Mutations in a nanobody designed against a plasmid stabilization system protein

Target, a plasmid stabilization system protein from Cyanophyceae (possibly a single domain of it): MTYKVLITPEAELDLEDAYNWYEQQIMGLGSEFIRVVDASFSAIQRNLFACPNIHQQVRKKLIRKFPYGLLYIIDDVRRYRVFGL

Starting nanobody, numbered sequentially along the chain: QVQLQESGGGLVQAGGSLRLSCATSTHISSIKRMAWFRQAPGKEREFVAVLLLSIGFTDYANSVKNRFTISRDNAKNTVYLQMNSLKPEDTAVYYCAASKLFLFFKNSDQYDNWGQGTQVTVSS

All structures and binding effects described here are computed predictions, and experiments might show otherwise.

Trial 1. The model suggested that D to Q at position 59, in CDR2, left affinity about where it was. D59 had only grazed the target's R35, whereas glutamine lay against it, and the binder's L101 lost contact with the target's V5. The closer contact came with the loss of a charge complementary to arginine, which may explain the lack of a net gain. The starting design remained the parent.

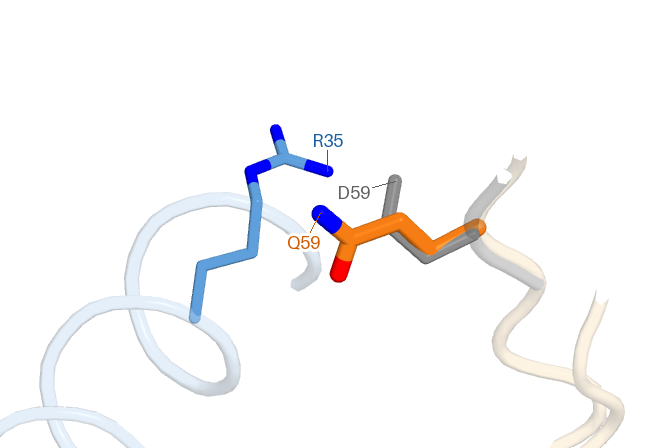
D to Q at position 59 beside the target's R35, with the old side chain in gray, the new one in orange and target residues in blue. Dashes in these pictures mark polar contacts in a single prediction; only those that persist from model to model count as bonds in the text.

Trial 2. F to Q at position 57, in CDR2, with F to K at position 102, in CDR3, appeared highly detrimental to predicted binding. In the parent, F57 had rested on the target's S31, I34 and R35, and F102 on its E12, L15, E16 and I34. The variant could not be placed reliably on the target. Polar replacements probably covered the hydrophobic parts of these helices poorly, even with glutamates near the lysine, although the two effects could not be separated. Both were discarded.

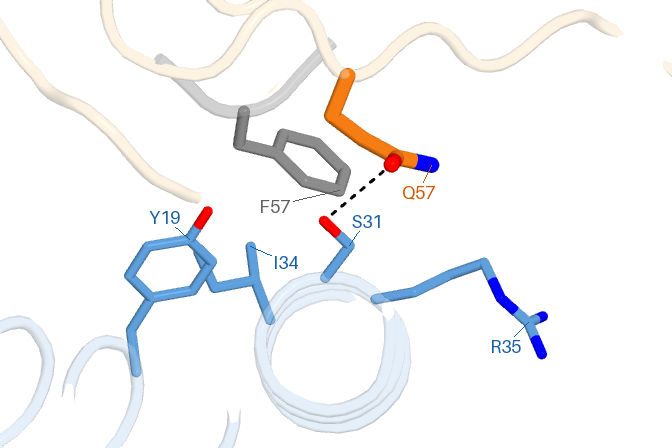
F to Q at position 57, with the target's Y19, S31, I34 and R35.

Trial 3. In this model, F to M at position 102 and F to Y at position 105 left the binder no better or worse at binding. Methionine kept the target's E12 and E16 but lost L15 and I34. Y105 lay against the target's D38, as phenylalanine had, and added a backbone hydrogen bond to it. Nearby, the binder's L101 gained the target's I7 and L103 gained L15, while F104 lost S42. Gains and losses may have balanced, and the parent was retained.

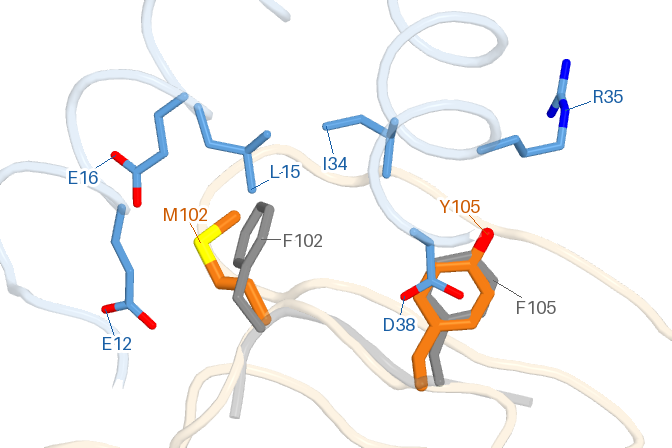
F to M at position 102 and F to Y at position 105, with the target's E12, L15, E16, I34, R35 and D38.

Trial 4. The combination of I to N at position 55, F to M at 57, F to H at 102 and Q to Y at 110 was classed as affinity-reducing by the prediction. I55 had contacted the target's E16, Y19 and I34, while Q110 had only brushed T2 and Q45. No dependable binding geometry emerged. I55, F57 and F102 had all converged on the target's I34, so making two of them polar plausibly weakened a shared hydrophobic patch. None of the mutations was kept.

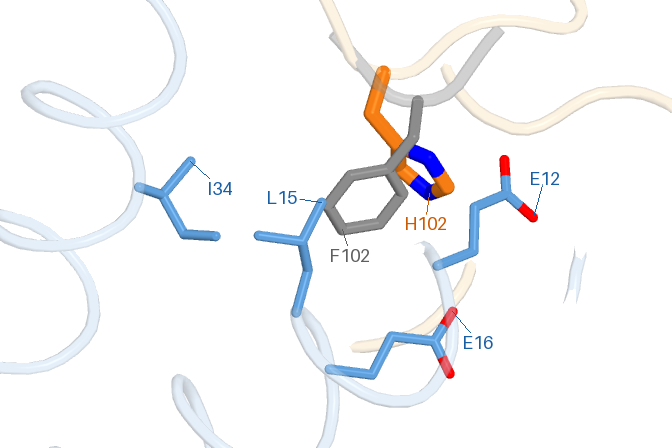
F to H at position 102, with the variant superimposed on the parent's pose, beside the target's E12, L15, E16 and I34.

Trial 5. The model suggested that L to F at position 52, I to V at 55, F to I at 57 and F to L at 104 left affinity far lower than before. L52 had lightly touched the target's I34, and F104 had lain against V5, F41, S42 and Q45. The variant's position on the target was uncertain. Every replacement was hydrophobic, which suggested that size and shape mattered too, though no single mutation could be blamed. The parent stood.

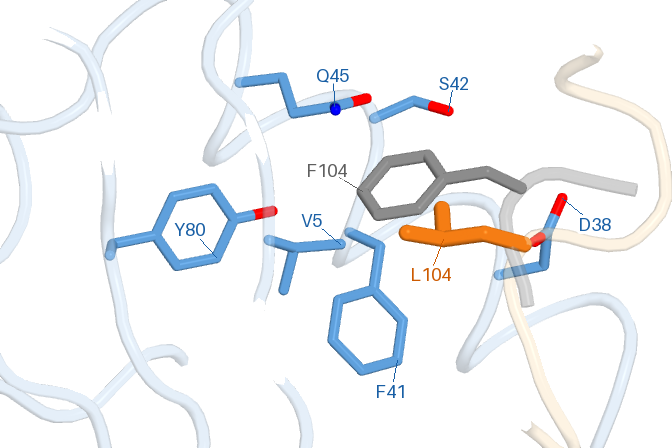
F to L at position 104, with the target's V5, D38, F41, S42, Q45 and Y80.

Trial 6. F to G at position 104 with S to T at position 108, both in CDR3, appeared beneficial to predicted binding. Glycine gave up all the ring's contacts but preserved the backbone hydrogen bond to the target's D38. The neighboring F105 gained its own backbone bond to D38 and a contact with the target's I34. Position 108 made no lasting contact before or after. Glycine's flexibility may have let the loop settle more favorably, but an indirect contribution from threonine could not be excluded. This variant became the parent.

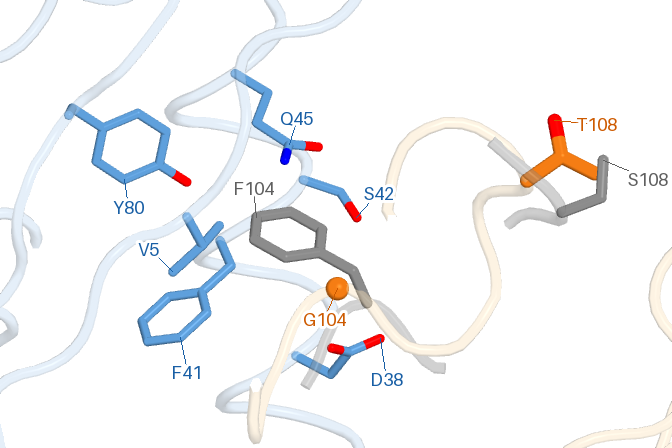
F to G at position 104 and S to T at position 108, with the target's V5, D38, F41, S42, Q45 and Y80.

Trial 7. In this model, D to E at position 109 left the binder about as good at binding as its parent. Aspartate had rested against the target's T2, and the longer glutamate formed a hydrogen bond to it. Such a bond near the end of a chain probably competes with water and adds little. The mutation was not adopted.

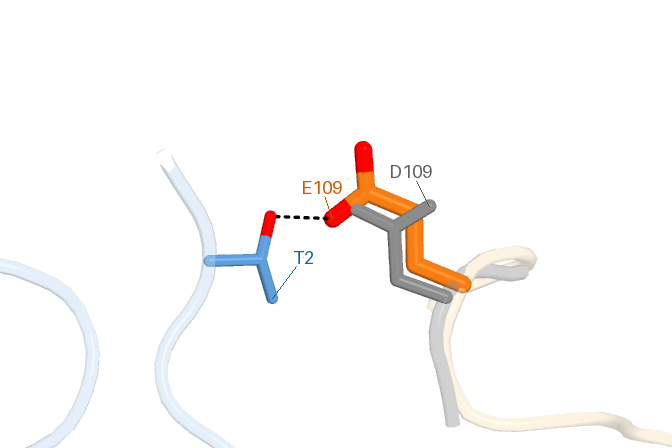
D to E at position 109, with the target's T2.

Trial 8. K to L at position 32, S to E at 54, F to I at 57 and Q to Y at 110 were together predicted to be strongly affinity-reducing. In the parent, K32 of CDR1 had formed a salt bridge with the target's E12, S54 had hydrogen-bonded to E16, and the F57 ring had also reached Y19. The model found no convincing arrangement for the variant. Removing a positive charge and adding a negative one opposite these glutamates was a plausible cause, as was losing the ring. The set was rejected.

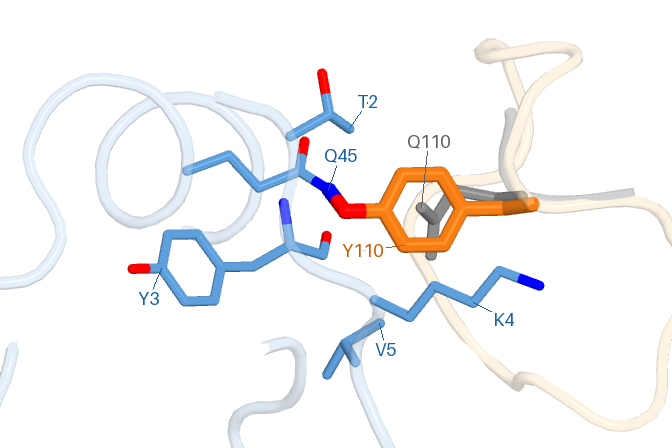
Q to Y at position 110, with the target's T2, Y3, K4, V5 and Q45.

Trial 9. The model suggested that S to K at position 54 left affinity essentially unchanged. Serine's hydrogen bond to the target's E16 gave way to a salt bridge, with the lysine lying along the glutamate. The cost of desolvating and ordering a long charged side chain may have offset the attraction. Serine was retained.

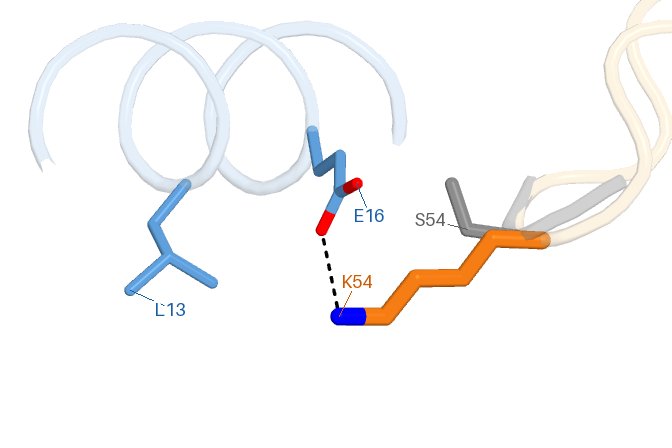
S to K at position 54, with the target's L13 and E16.

Trial 10. L to W at position 101 with D to Q at position 109 appeared inconsequential for predicted binding. L101 had only skimmed the target's V5 and L6, whereas tryptophan settled against L6. Q109 touched the target's T2 as aspartate had, and the binder's F105 lost the target's I34. There seemed to be room for a large ring at 101, but the pair offered no advantage and was not carried forward.

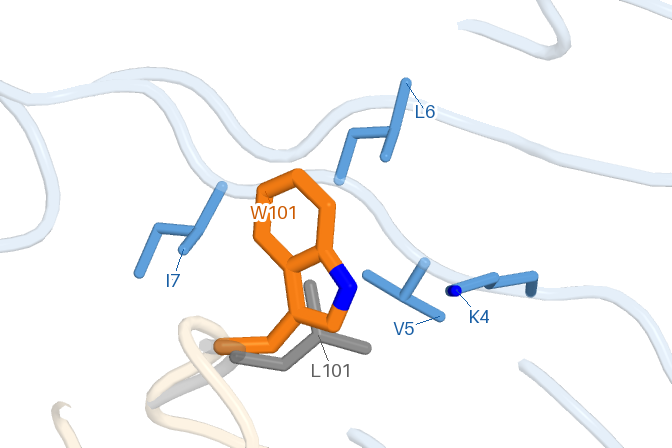
L to W at position 101, with the target's K4, V5, L6 and I7.

Trial 11. In this model, L to S at position 103 left the binder worse at binding. Leucine had spanned the target's L15, V37, D38 and F41, whereas serine reached only F41. The binder's F105 also lost the target's I34. As a lone mutation, this gave direct evidence for the importance of position 103, probably because a small polar side chain left a largely hydrophobic recess unfilled. Leucine stayed.

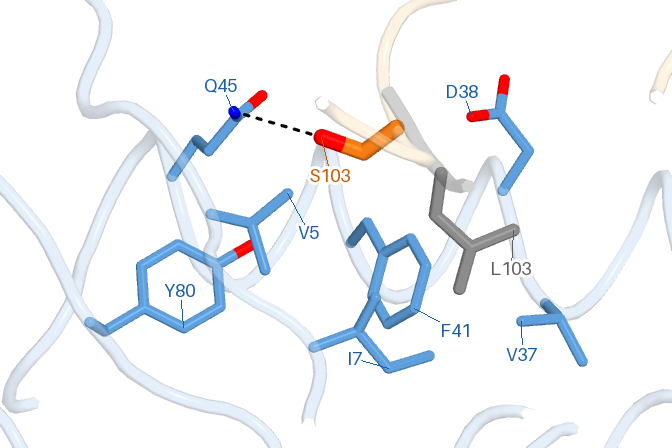
L to S at position 103, with the target's V5, I7, V37, D38, F41, Q45 and Y80.

Trial 12. Q to N at position 110 was predicted to be affinity-enhancing. Glutamine had made only glancing contact with the target's Y3, V5 and Q45, while asparagine hydrogen-bonded to Q45. The binder's L101 and L103 both gained the target's I7, although F105 lost I34. The shorter amide apparently suited the distance to Q45 and may have let CDR3 sit closer to the target's strand. This variant became the parent.

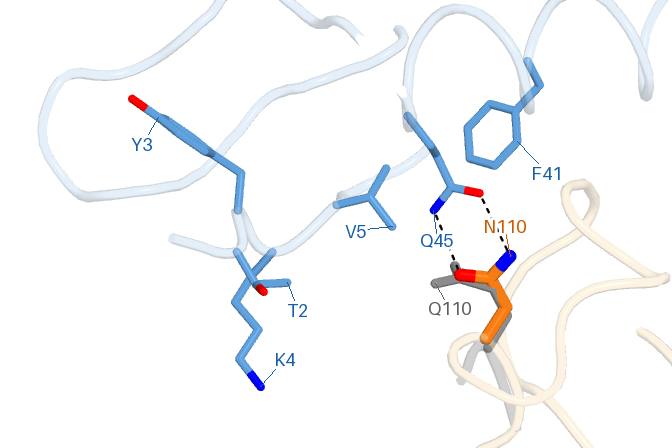
Q to N at position 110, with the target's T2, Y3, K4, V5, F41 and Q45.

Trial 13. The model suggested that F to L at position 57, L to Y at 101, L to F at 103 and F to D at 105 left affinity far below the parent's. L101 had contacted the target's V5 and I7, L103 had filled the recess beside them, and F105 had lain against D38. The variant had no trustworthy modelled complex. Aspartate could have repelled the target's D38, and phenylalanine could have crowded the recess, but these possibilities were confounded with the other mutations. All were discarded.

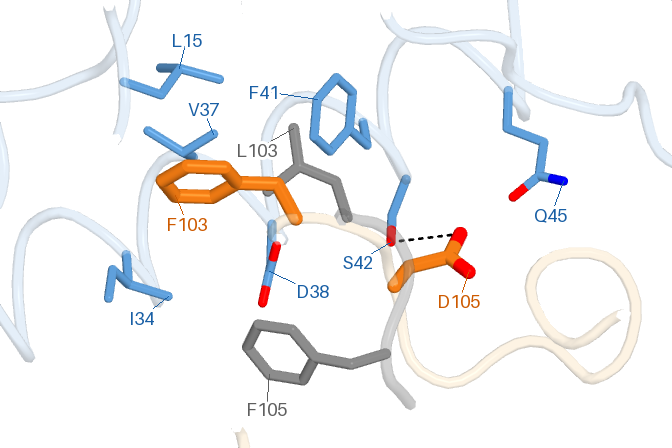
L to F at position 103 and F to D at position 105, with the target's L15, I34, V37, D38, F41, S42 and Q45.

Trial 14. L to I at position 52, S to Y at 54, I to R at 55 and G to K at 104 appeared severely detrimental to predicted binding. In the parent, S54 and G104 had hydrogen-bonded to the target's E16 and D38, respectively, and I55 had covered Y19 and I34. The variant could not be docked with confidence. Position 54 had accepted lysine and 104 had once held phenylalanine, so bulk alone was an unconvincing explanation. A charge on the hydrophobic patch at 55 was one candidate. The parent was unchanged.

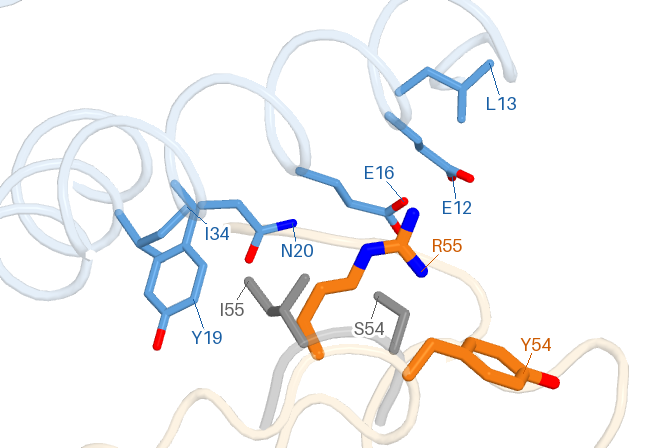
I to R at position 55 and S to Y at position 54, with the variant superimposed on the parent's pose, beside the target's E12, L13, E16, Y19, N20 and I34.

Trial 15. In this model, S to D at position 54 and F to L at position 57 left the binder much worse at binding. Aspartate put a negative charge next to the target's E16, where serine had made a hydrogen bond. Leucine kept the target's S31 and I34 but lost Y19 and R35. The binder's I55 lost E16 and I34, and K32 no longer lay against E12, although T58 gained a backbone hydrogen bond to R35. Repulsion and reduced coverage probably shifted CDR2, in unknown proportions. Neither mutation was kept.

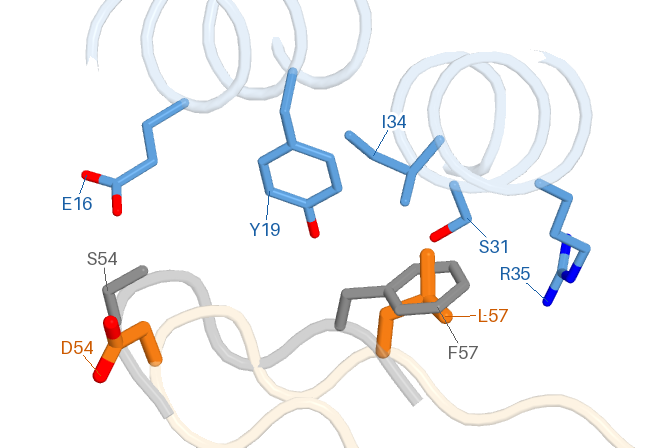
F to L at position 57 and S to D at position 54, with the target's E16, Y19, S31, I34 and R35.

Trial 16. L to I at position 53, F to M at 102, F to Y at 105 and K to L at 106 were together predicted to be affinity-enhancing. M102 kept the target's E12 and L15 but lost E16, and Y105 preserved both the contact and the backbone bond with D38. Position 53 stayed clear of the target, position 106 still only grazed D38, and the binder's D59 lost a salt bridge to the target's R35. These contacts did not explain the gain. The mutations at 102 and 105 had been neutral in trial 3, so the other two mutations or the altered background may have mattered. This variant became the parent.

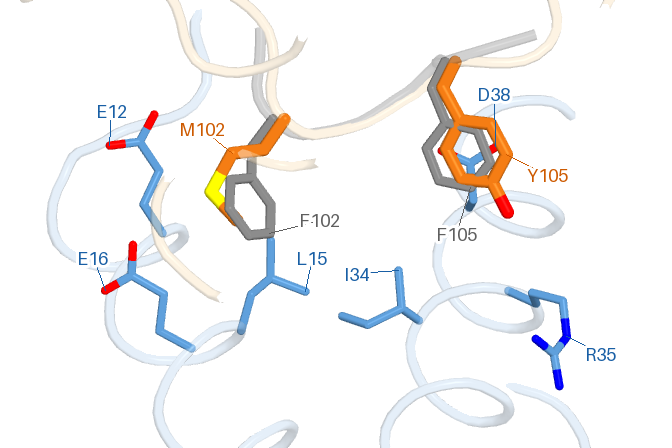
F to M at position 102 and F to Y at position 105, with the target's E12, L15, E16, I34, R35 and D38.

Trial 17. The model suggested that S to N at position 30 and M to V at position 34, both in CDR1, left affinity much as it was. Neither binder position made sustained contact with the target before or after, consistent with the lack of an effect. The parent was retained.

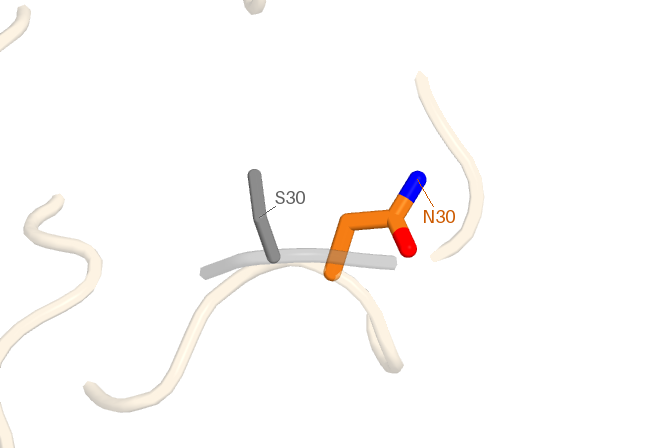
S to N at position 30, with no target residue near enough to be drawn.

The best design was the variant from trial 16, which also carried the mutations of trials 6 and 12. It was predicted to bind far better than the starting nanobody, and its interface was modelled with confidence.

Final sequence: QVQLQESGGGLVQAGGSLRLSCATSTHISSIKRMAWFRQAPGKEREFVAVLLISIGFTDYANSVKNRFTISRDNAKNTVYLQMNSLKPEDTAVYYCAASKLMLGYLNTDNYDNWGQGTQVTVSS

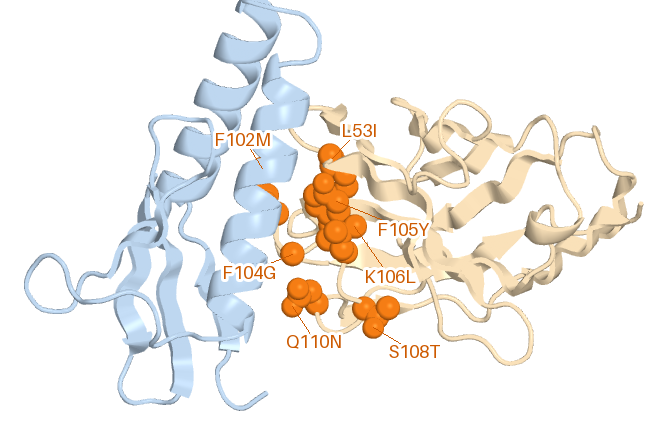
The whole final complex, with the target in pale blue, the binder in pale orange and the side chains that differ from the start as orange spheres.

Overall, the predictions favored hydrophobic coverage of the target's helices and adjoining strand. In CDR3, this meant leucine at 103 against the target's I7, L15, V37, D38 and F41, flanked by L101 on V5 and I7 and by methionine or phenylalanine at 102 on E12 and L15. In CDR2, it meant I55 and F57 over the target's Y19 and I34. Every variant that replaced either residue fared worse, although each also carried other mutations.

The favored polar contacts were the binder's K32 with the target's E12, serine or lysine at 54 with E16, and asparagine at 110 with Q45. The target's D38 was engaged through the backbone at 104 and 105, with glycine preferred at 104 in the company of T108, and either phenylalanine or tyrosine at 105. Additional contacts at 59 and 109 brought no predicted benefit. The predictions argued most directly against a small polar residue at 103. On the evidence of combined mutations, they also disfavored acidic side chains facing the target's E16 or D38, and polar replacements at binder positions 55, 57 and 102.